Q: What surface of the target does this binder cover? The target is L-ribulose-5-phosphate 3-epimerase UlaE: MTESTSSAAPDSGRPGTGFDLGYGTNGFANHRLFDALAVIADLGYTGVALTLDHAHLDPFAADVREQTDRVAARLAELGLRVVVETGARYLLDPTRKHHPTLVCDDQAPRIDFLTRALRVAADLGADCVSCWSGVDEDDSGAEVTWRRLRAGLEPVLAEADRLGVPLGLEPEPGHVIERLDQALALRADLGEPDSLRLTLDVGHCVAVEPVDAAECVRRAGDLLVNVQLDDMMPGVHEHLEFGEGRLDLAATLAALHEVGYRGLAAVELPRHSHAAPAVARRSLAALRAALPDGRRGGSAPPAGVSSARPAGVSSARPAAVPPLSTGPSVVASARSSATAPADSASHQTTHRRSSGGSR

The starting design is an 83-residue minibinder: PPEAFAADDTPAQRMRRRVFAHLDDDDGPDYSDPDDPAVPKDPEGRRLLHDVLREILEDAEADGGMSPRSRARIEARMARLAS

In silico complex, binder last:
């Protein structure tokens, strides 16, 4: 395997934050995937959160293996690391958003999708597959949904173990697993399997957690395999650009550095595809301004009245893109699912988050 | 199930989570469509949904507000339930 000569060792050998900044492709729903990847890399991001869907990389396509190889090659050319996201809206049911889930009575299509996503992730060299539990749409209650979630995760975790690709379970507002303590309780109840890790959306922490996002990061600790970045208001599940909500971004990024997070932290703004390049540019500027001092030159400007030293931020062009970490390559067999929808609606300019839509 | 789940399992809390999951959606439930899966068929269920929506508005006001768009969506949903 060709080792990256530009990748720093994980023990904090990287200058600056120690983790990569990325962008979610569900915020580029109006772009061809390879164009979205090029824009993201050219802006200076070093990773992508890739949502598997019918338009960007369809896990049900007959040629999914060949497409995955092409995407992996493009990511390597661009120096982008990758995580796989599984929140596509109508991929499994063309009429019901995000349906079915692991907490539904018929969970088999979700299990099939997640195992396909794991195989794609292995072939991409992705850090993880990110997923969530699902909403109790049928009002089945805690005992039934807990039983379904446990049972549904067993085959998915077995495939994750076989492939060496962790599953990042995301606490999601309104889901059966809504809070970090619930995700940790599920993991404990399953015997703390090493393949079950955490995805943390820091905006979700603002929306539903009893502690701030920085504390959520500390509590997740070395279980973090994926981080999603956005702003949010308390009690309102709406993905916002940084500064439009109540997230303390600087404290949150400092907490990621403090716990030694070396993964991907990717911006997730799925409702901003209508202006994706401009939004992605603004987001990176905000992230760089909030990074810990002395590593990125993100200090506040020296002057009082013109404390808006945005020119310094605008001159903070992205750093060179570090190379990808490549994981083991596993030849994924493309299996046609008898129940897989062929024409799931793709991302539109409508509001949607890959990290746990409703419905 | 662990205590973190059992303590939050009243009918109102389950309904609140379902509603909350859809707040970020422009295409959230259409409460004027009796065939929408989110609309309870019985008057008691519809009253519970109305009360949950009101509670969400009140909690957001206490926490510093919500966007005018999110508020307008919740208020419209409540008005349709009342009719």

A: It covers a group of loops and adjoining helices, with nonpolar patches around W146 and P173 and charged residues such as D139, E238 and R271. Every structure and binding effect described here is a computational prediction, not a measurement. Each candidate is compared with the reference, meaning the best design so far.

Q: Would R14D with F20S be expected to raise or lower binding? Binder R14 forms a salt bridge with target D139, while F20 rests against target P173, V208 and G235 through H237.

A: Lower it greatly, most likely. No reliable bound structure emerges. Placing an acid near D139 and removing a large nonpolar side chain could each contribute.

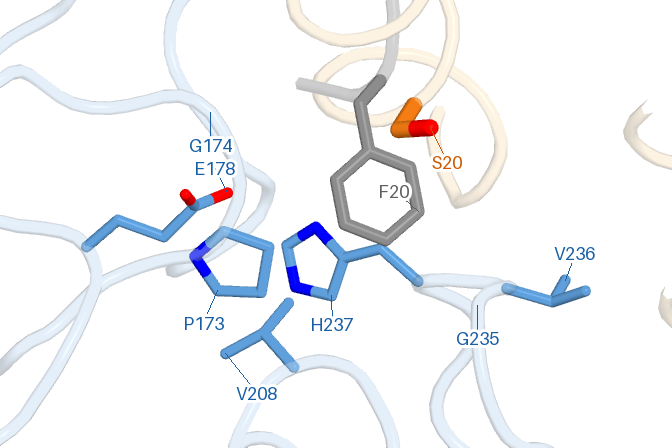
F20S near target P173, V208 and H237, with the old side chain gray, the new one orange and target residues blue. Dashes in these pictures mark polar contacts in a single prediction; the discussion ignores those that don't recur across predictions.

Q: What do D24V and D63N do? Binder D24 contacts target H237 and E238 and pairs with R271; D63 touches target P234.

A: They strengthen predicted binding, and this candidate becomes the reference. V24 keeps a backbone hydrogen bond to R271 but loses the salt bridge and the H237 contacts. N63 still touches P234, and binder H22 settles against target E137. These contacts do not clearly explain the gain.

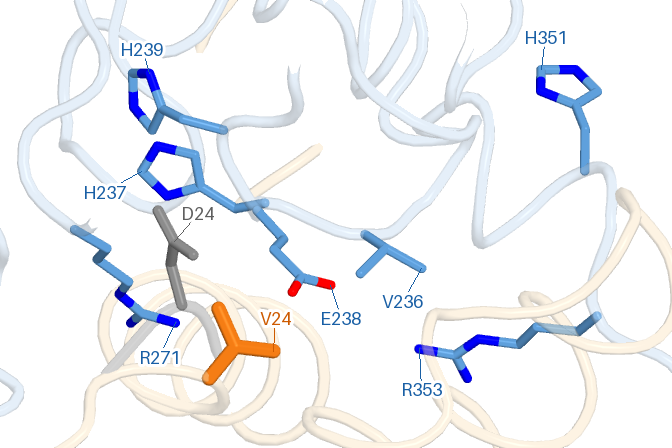
D24V near target H237, E238 and R271.

Q: Are F5S and V24A predicted to make a weaker binder? F5, in the binder's first helix, lies against target W146, V176, I177 and Q182; V24 meets target E238 and R271.

A: Yes, a weaker one is predicted. S5 reaches only W146, A24 loses the R271 bond, and binder A4 lets go of Q182. Serine is probably too small and polar for that patch, though neither edit is isolated.

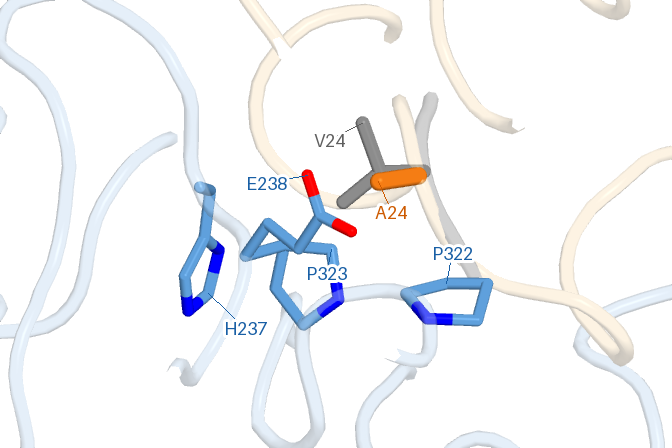
V24A near target H237 and E238, with the old binder laid onto the new pose.

Q: Is V24D with R77G predicted to raise or lower binding? V24 sits in a binder loop against target E238, and R77, in the fourth helix, has no lasting target contact.

A: Raise it, most likely, making this the reference. The restored D24 regains target H237 and the R271 salt bridge. Since swaps in both directions at position 24 accompany gains, the partner edits may matter, although G77 makes no stable contact either.

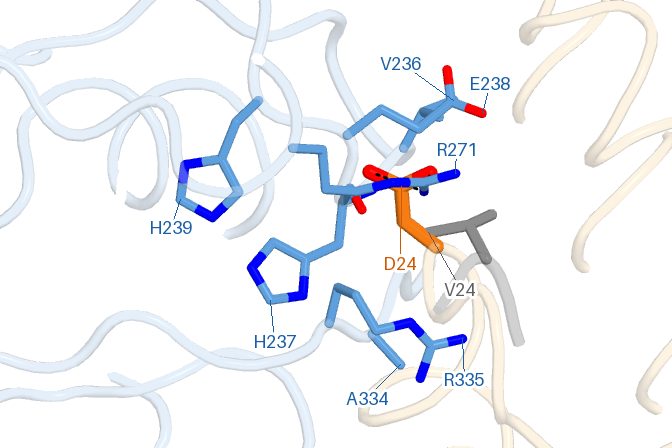
V24D beside target H237, E238 and R271.

Q: What happens with F20P and R69K? Binder F20 covers target P173, V208, G235 and H237, while R69 sits near the like-charged target R271.

A: Predicted binding weakens sharply, and the binder cannot be placed with confidence. Proline may disrupt the binder's second helix as well as removing the ring, but R69K could share the blame.

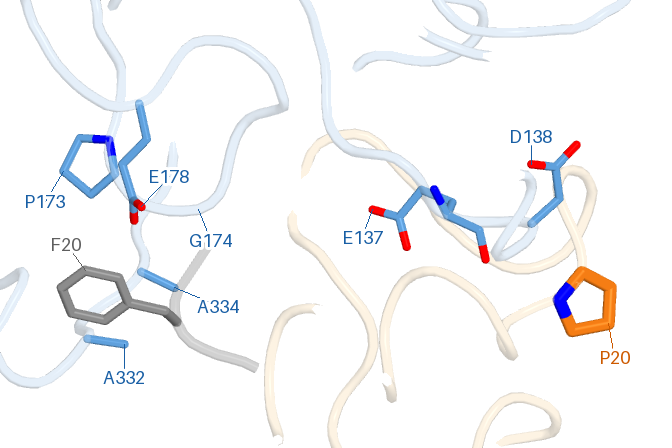
F20P near target P173, G174 and E178, with the variant laid onto the earlier design's pose.

Q: Is the binder expected to be weaker with F20Y and A60E? F20 occupies that same patch, and binder A60 grazes target V236.

A: Yes, weaker in the prediction. Y20 hydrogen-bonds to the target G235 backbone but loses H237, E60 finds no steady partner, and binder M66 leaves V236. The added hydroxyl or the new charge may unsettle the fit along this target loop.

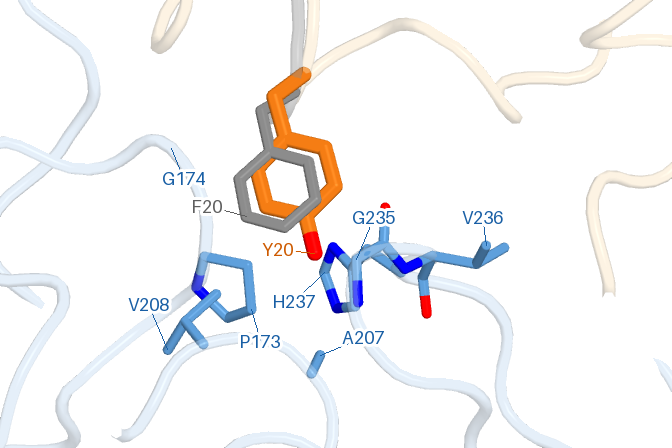
F20Y among target P173, V208, G235 and H237.

Q: Which way would F5K with D27L move predicted binding? Binder F5 touches target A142, W146, V176 and I177; D27 hydrogen-bonds to target Y90 and pairs with K97.

A: Far down, most likely. K5 holds none of those contacts, and L27 only brushes target R89 and K97. Both edits look mismatched, putting a charge at a nonpolar patch and a hydrocarbon where polar bonds stood.

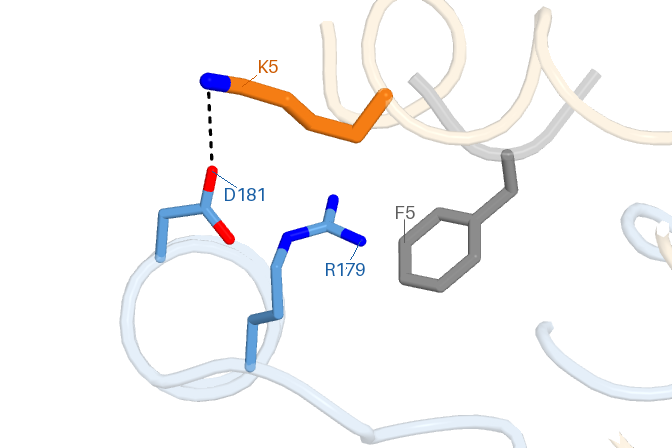
F5K near target R179 and D181, with the old binder laid onto the new pose.

Q: What do R14K and D59M do? Binder R14 touches target D139 and G141, while D59 has no regular partner on the target.

A: They weaken modelled binding. K14 keeps the D139 salt bridge but loses G141, and binder D9 parts from target G141 and A142. M59 reaches target G235. Arginine's broader tip may support this region better than lysine does, though the pairing leaves that uncertain.

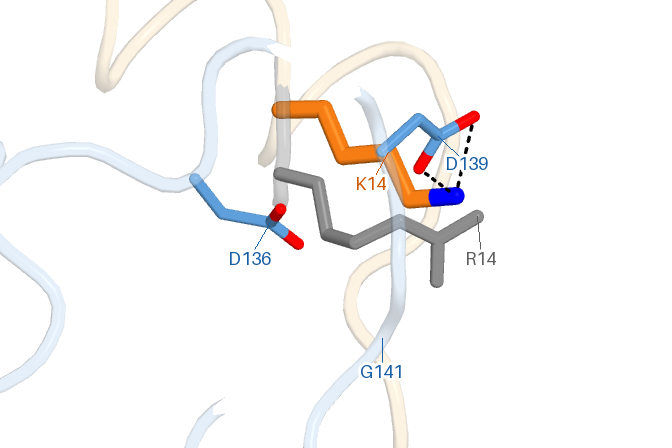
R14K near target D136, D139 and G141.

Q: Are D59R and S70I expected to weaken the binder? D59 makes no steady contact, and S70, in the binder's fourth helix, hydrogen-bonds to target E238.

A: No, it is predicted to be stronger, and this becomes the reference. I70 lies against E238, and binder R69 gains a salt bridge to that residue and contact with target R271. Isoleucine may suit the glutamate's carbon stem. R59 has no stable partner, but its charge could help near an acidic surface.

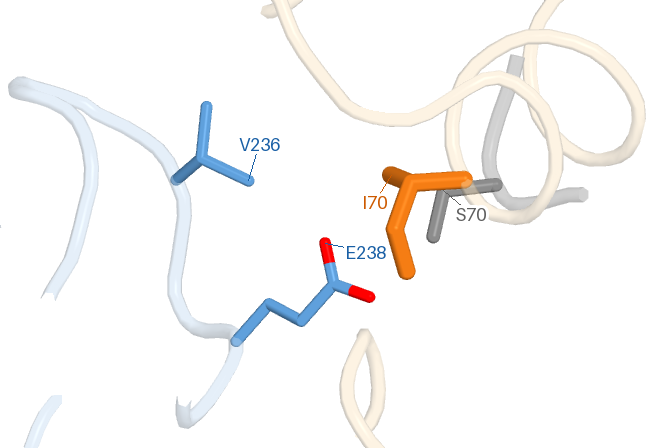
S70I beside target V236 and E238.

Q: Would R18K with G64Q be expected to raise or lower binding? Binder R18 runs along target V135, D136 and E137 and pairs with D139; G64 skims target M233 and R246.

A: Lower it, most likely. K18 retains the salt bridge and E137 but loses V135 and D136, while Q64 remains peripheral. This suggests that arginine's shape matters beyond its charge, although losing a flexible loop glycine may also cost something.

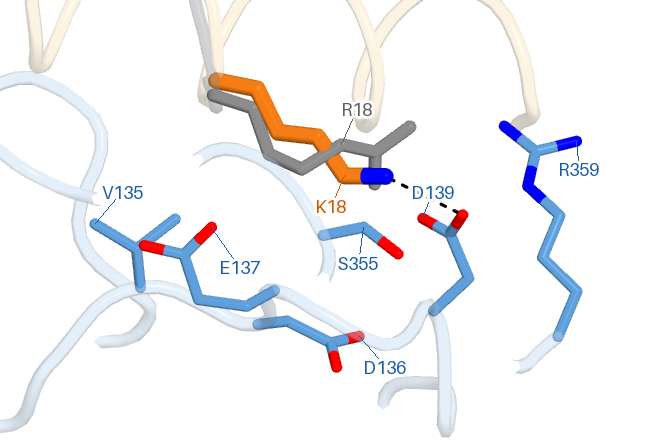
R18K near target V135, D136, E137 and D139.

Q: What is the effect of A4L with F20L? The binder's A4 backbone bonds to target R179 and Q182, and F20 spans the patch around target P173.

A: Nothing notable; computed binding holds steady, and the reference stays. L4 makes only glancing contacts. L20 keeps target P173, V236 and H237, including a backbone bond to H237, so an aromatic ring seems dispensable here.

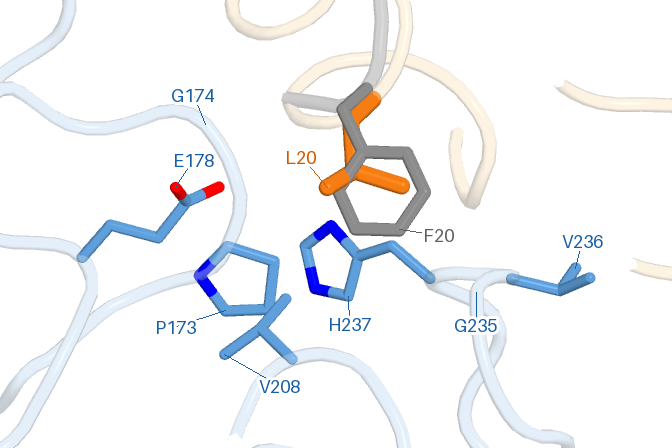
F20L among target P173, V208, V236 and H237.

Q: Are L23K and G65I predicted to give a weaker binder? Binder L23 just reaches target H237, and G65 lightly meets target M233 and V236.

A: Yes, much weaker by prediction. K23 contacts target H237 and H239, and I65 contacts M233, but binder H22, M66 and S67 lose their links to target E137, V236 and E238, respectively. A branched residue may distort the glycine's loop, or lysine may fit poorly by the histidines.

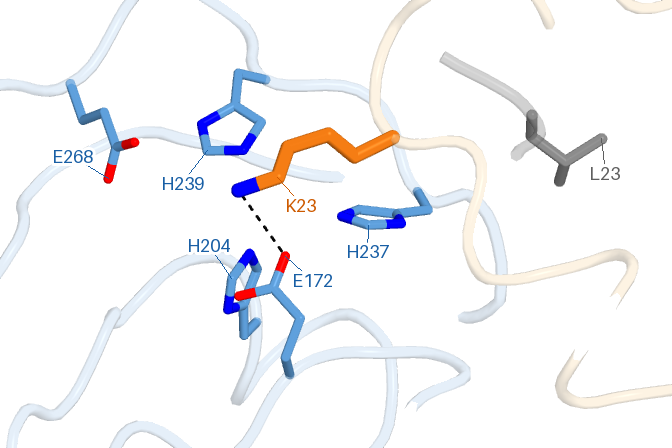
L23K near target H237 and H239, with the old binder laid onto the new pose.

Q: Are F5Y and F20I expected to raise or lower binding? These binder rings cover the target's W146 and P173 patches.

A: Neither; predicted binding is about the same, so the reference stays. Y5 keeps the ring's contacts and adds hydrogen bonds to target T145 and the W146 backbone. I20 covers only target P173 and G174 but retains its backbone bond to H237. Both edits may be tolerated, or a gain may offset a loss.

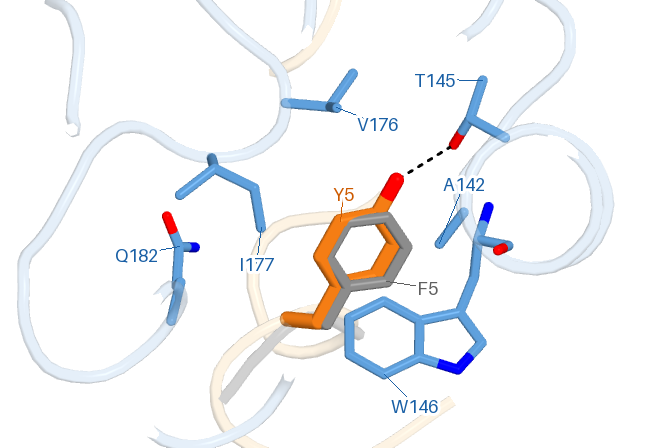
F5Y among target T145, W146, V176 and I177.

Q: What does F20L do alongside H22W? Binder F20 sits on the target's P173 patch, and H22 hydrogen-bonds to target E137.

A: The pair weakens predicted binding. L20 touches only P173, and W22 trades the E137 bond for contact with target K97. Because F20L is tolerated alongside A4L, the bulky tryptophan is the likelier cause.

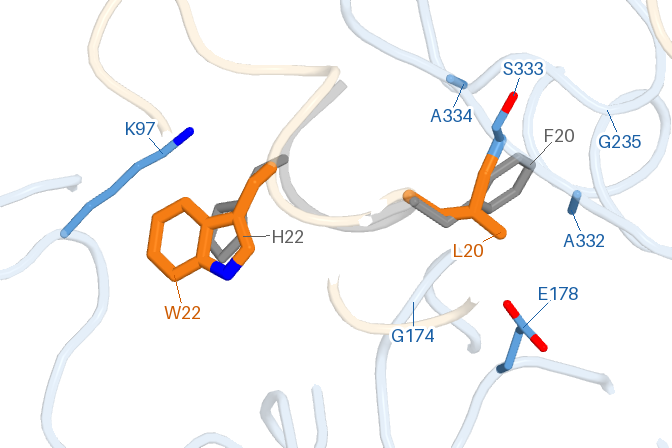
F20L and H22W near target K97, G174, E178 and G235.

Q: Which candidate comes out best overall?

A: The one carrying D59R, D63N, S70I and R77G, which is predicted to bind far better than the start: PPEAFAADDTPAQRMRRRVFAHLDDDDGPDYSDPDDPAVPKDPEGRRLLHDVLREILERAEANGGMSPRIRARIEAGMARLAS

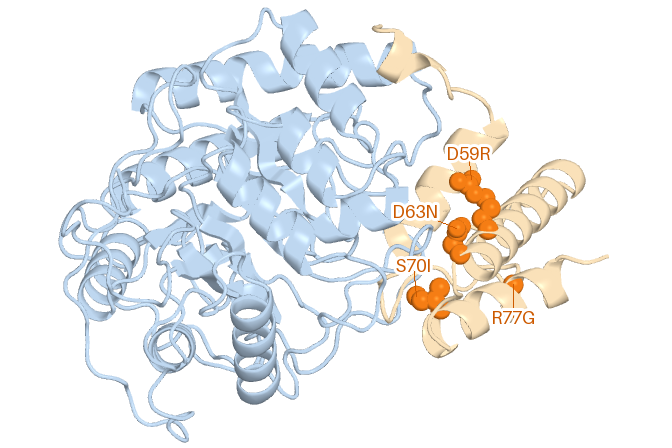
The whole final complex, with the target pale blue, the binder pale orange and side chains that differ from the start as orange spheres.

Q: What does this target want from a binder?

A: Because the edits come in pairs, preferences at single positions are inferences. The predictions favor two nonpolar anchors: an aromatic ring at binder position 5 against target W146, V176 and I177, and a hydrophobic side chain at 20 against target P173, where leucine or isoleucine can stand in for phenylalanine in some combinations. They favor arginines at binder 14 and 18 by target D139, histidine at 22 by target E137, and isoleucine at 70 against target E238, together with binder R59.

They disfavor candidates with serine or lysine at 5; serine, proline or tyrosine at 20; an acid at 14; lysine replacing either arginine; or lysine at 23 combined with a bulky residue at 65. New contacts appear to be worth little when they displace the ones that seat the binder.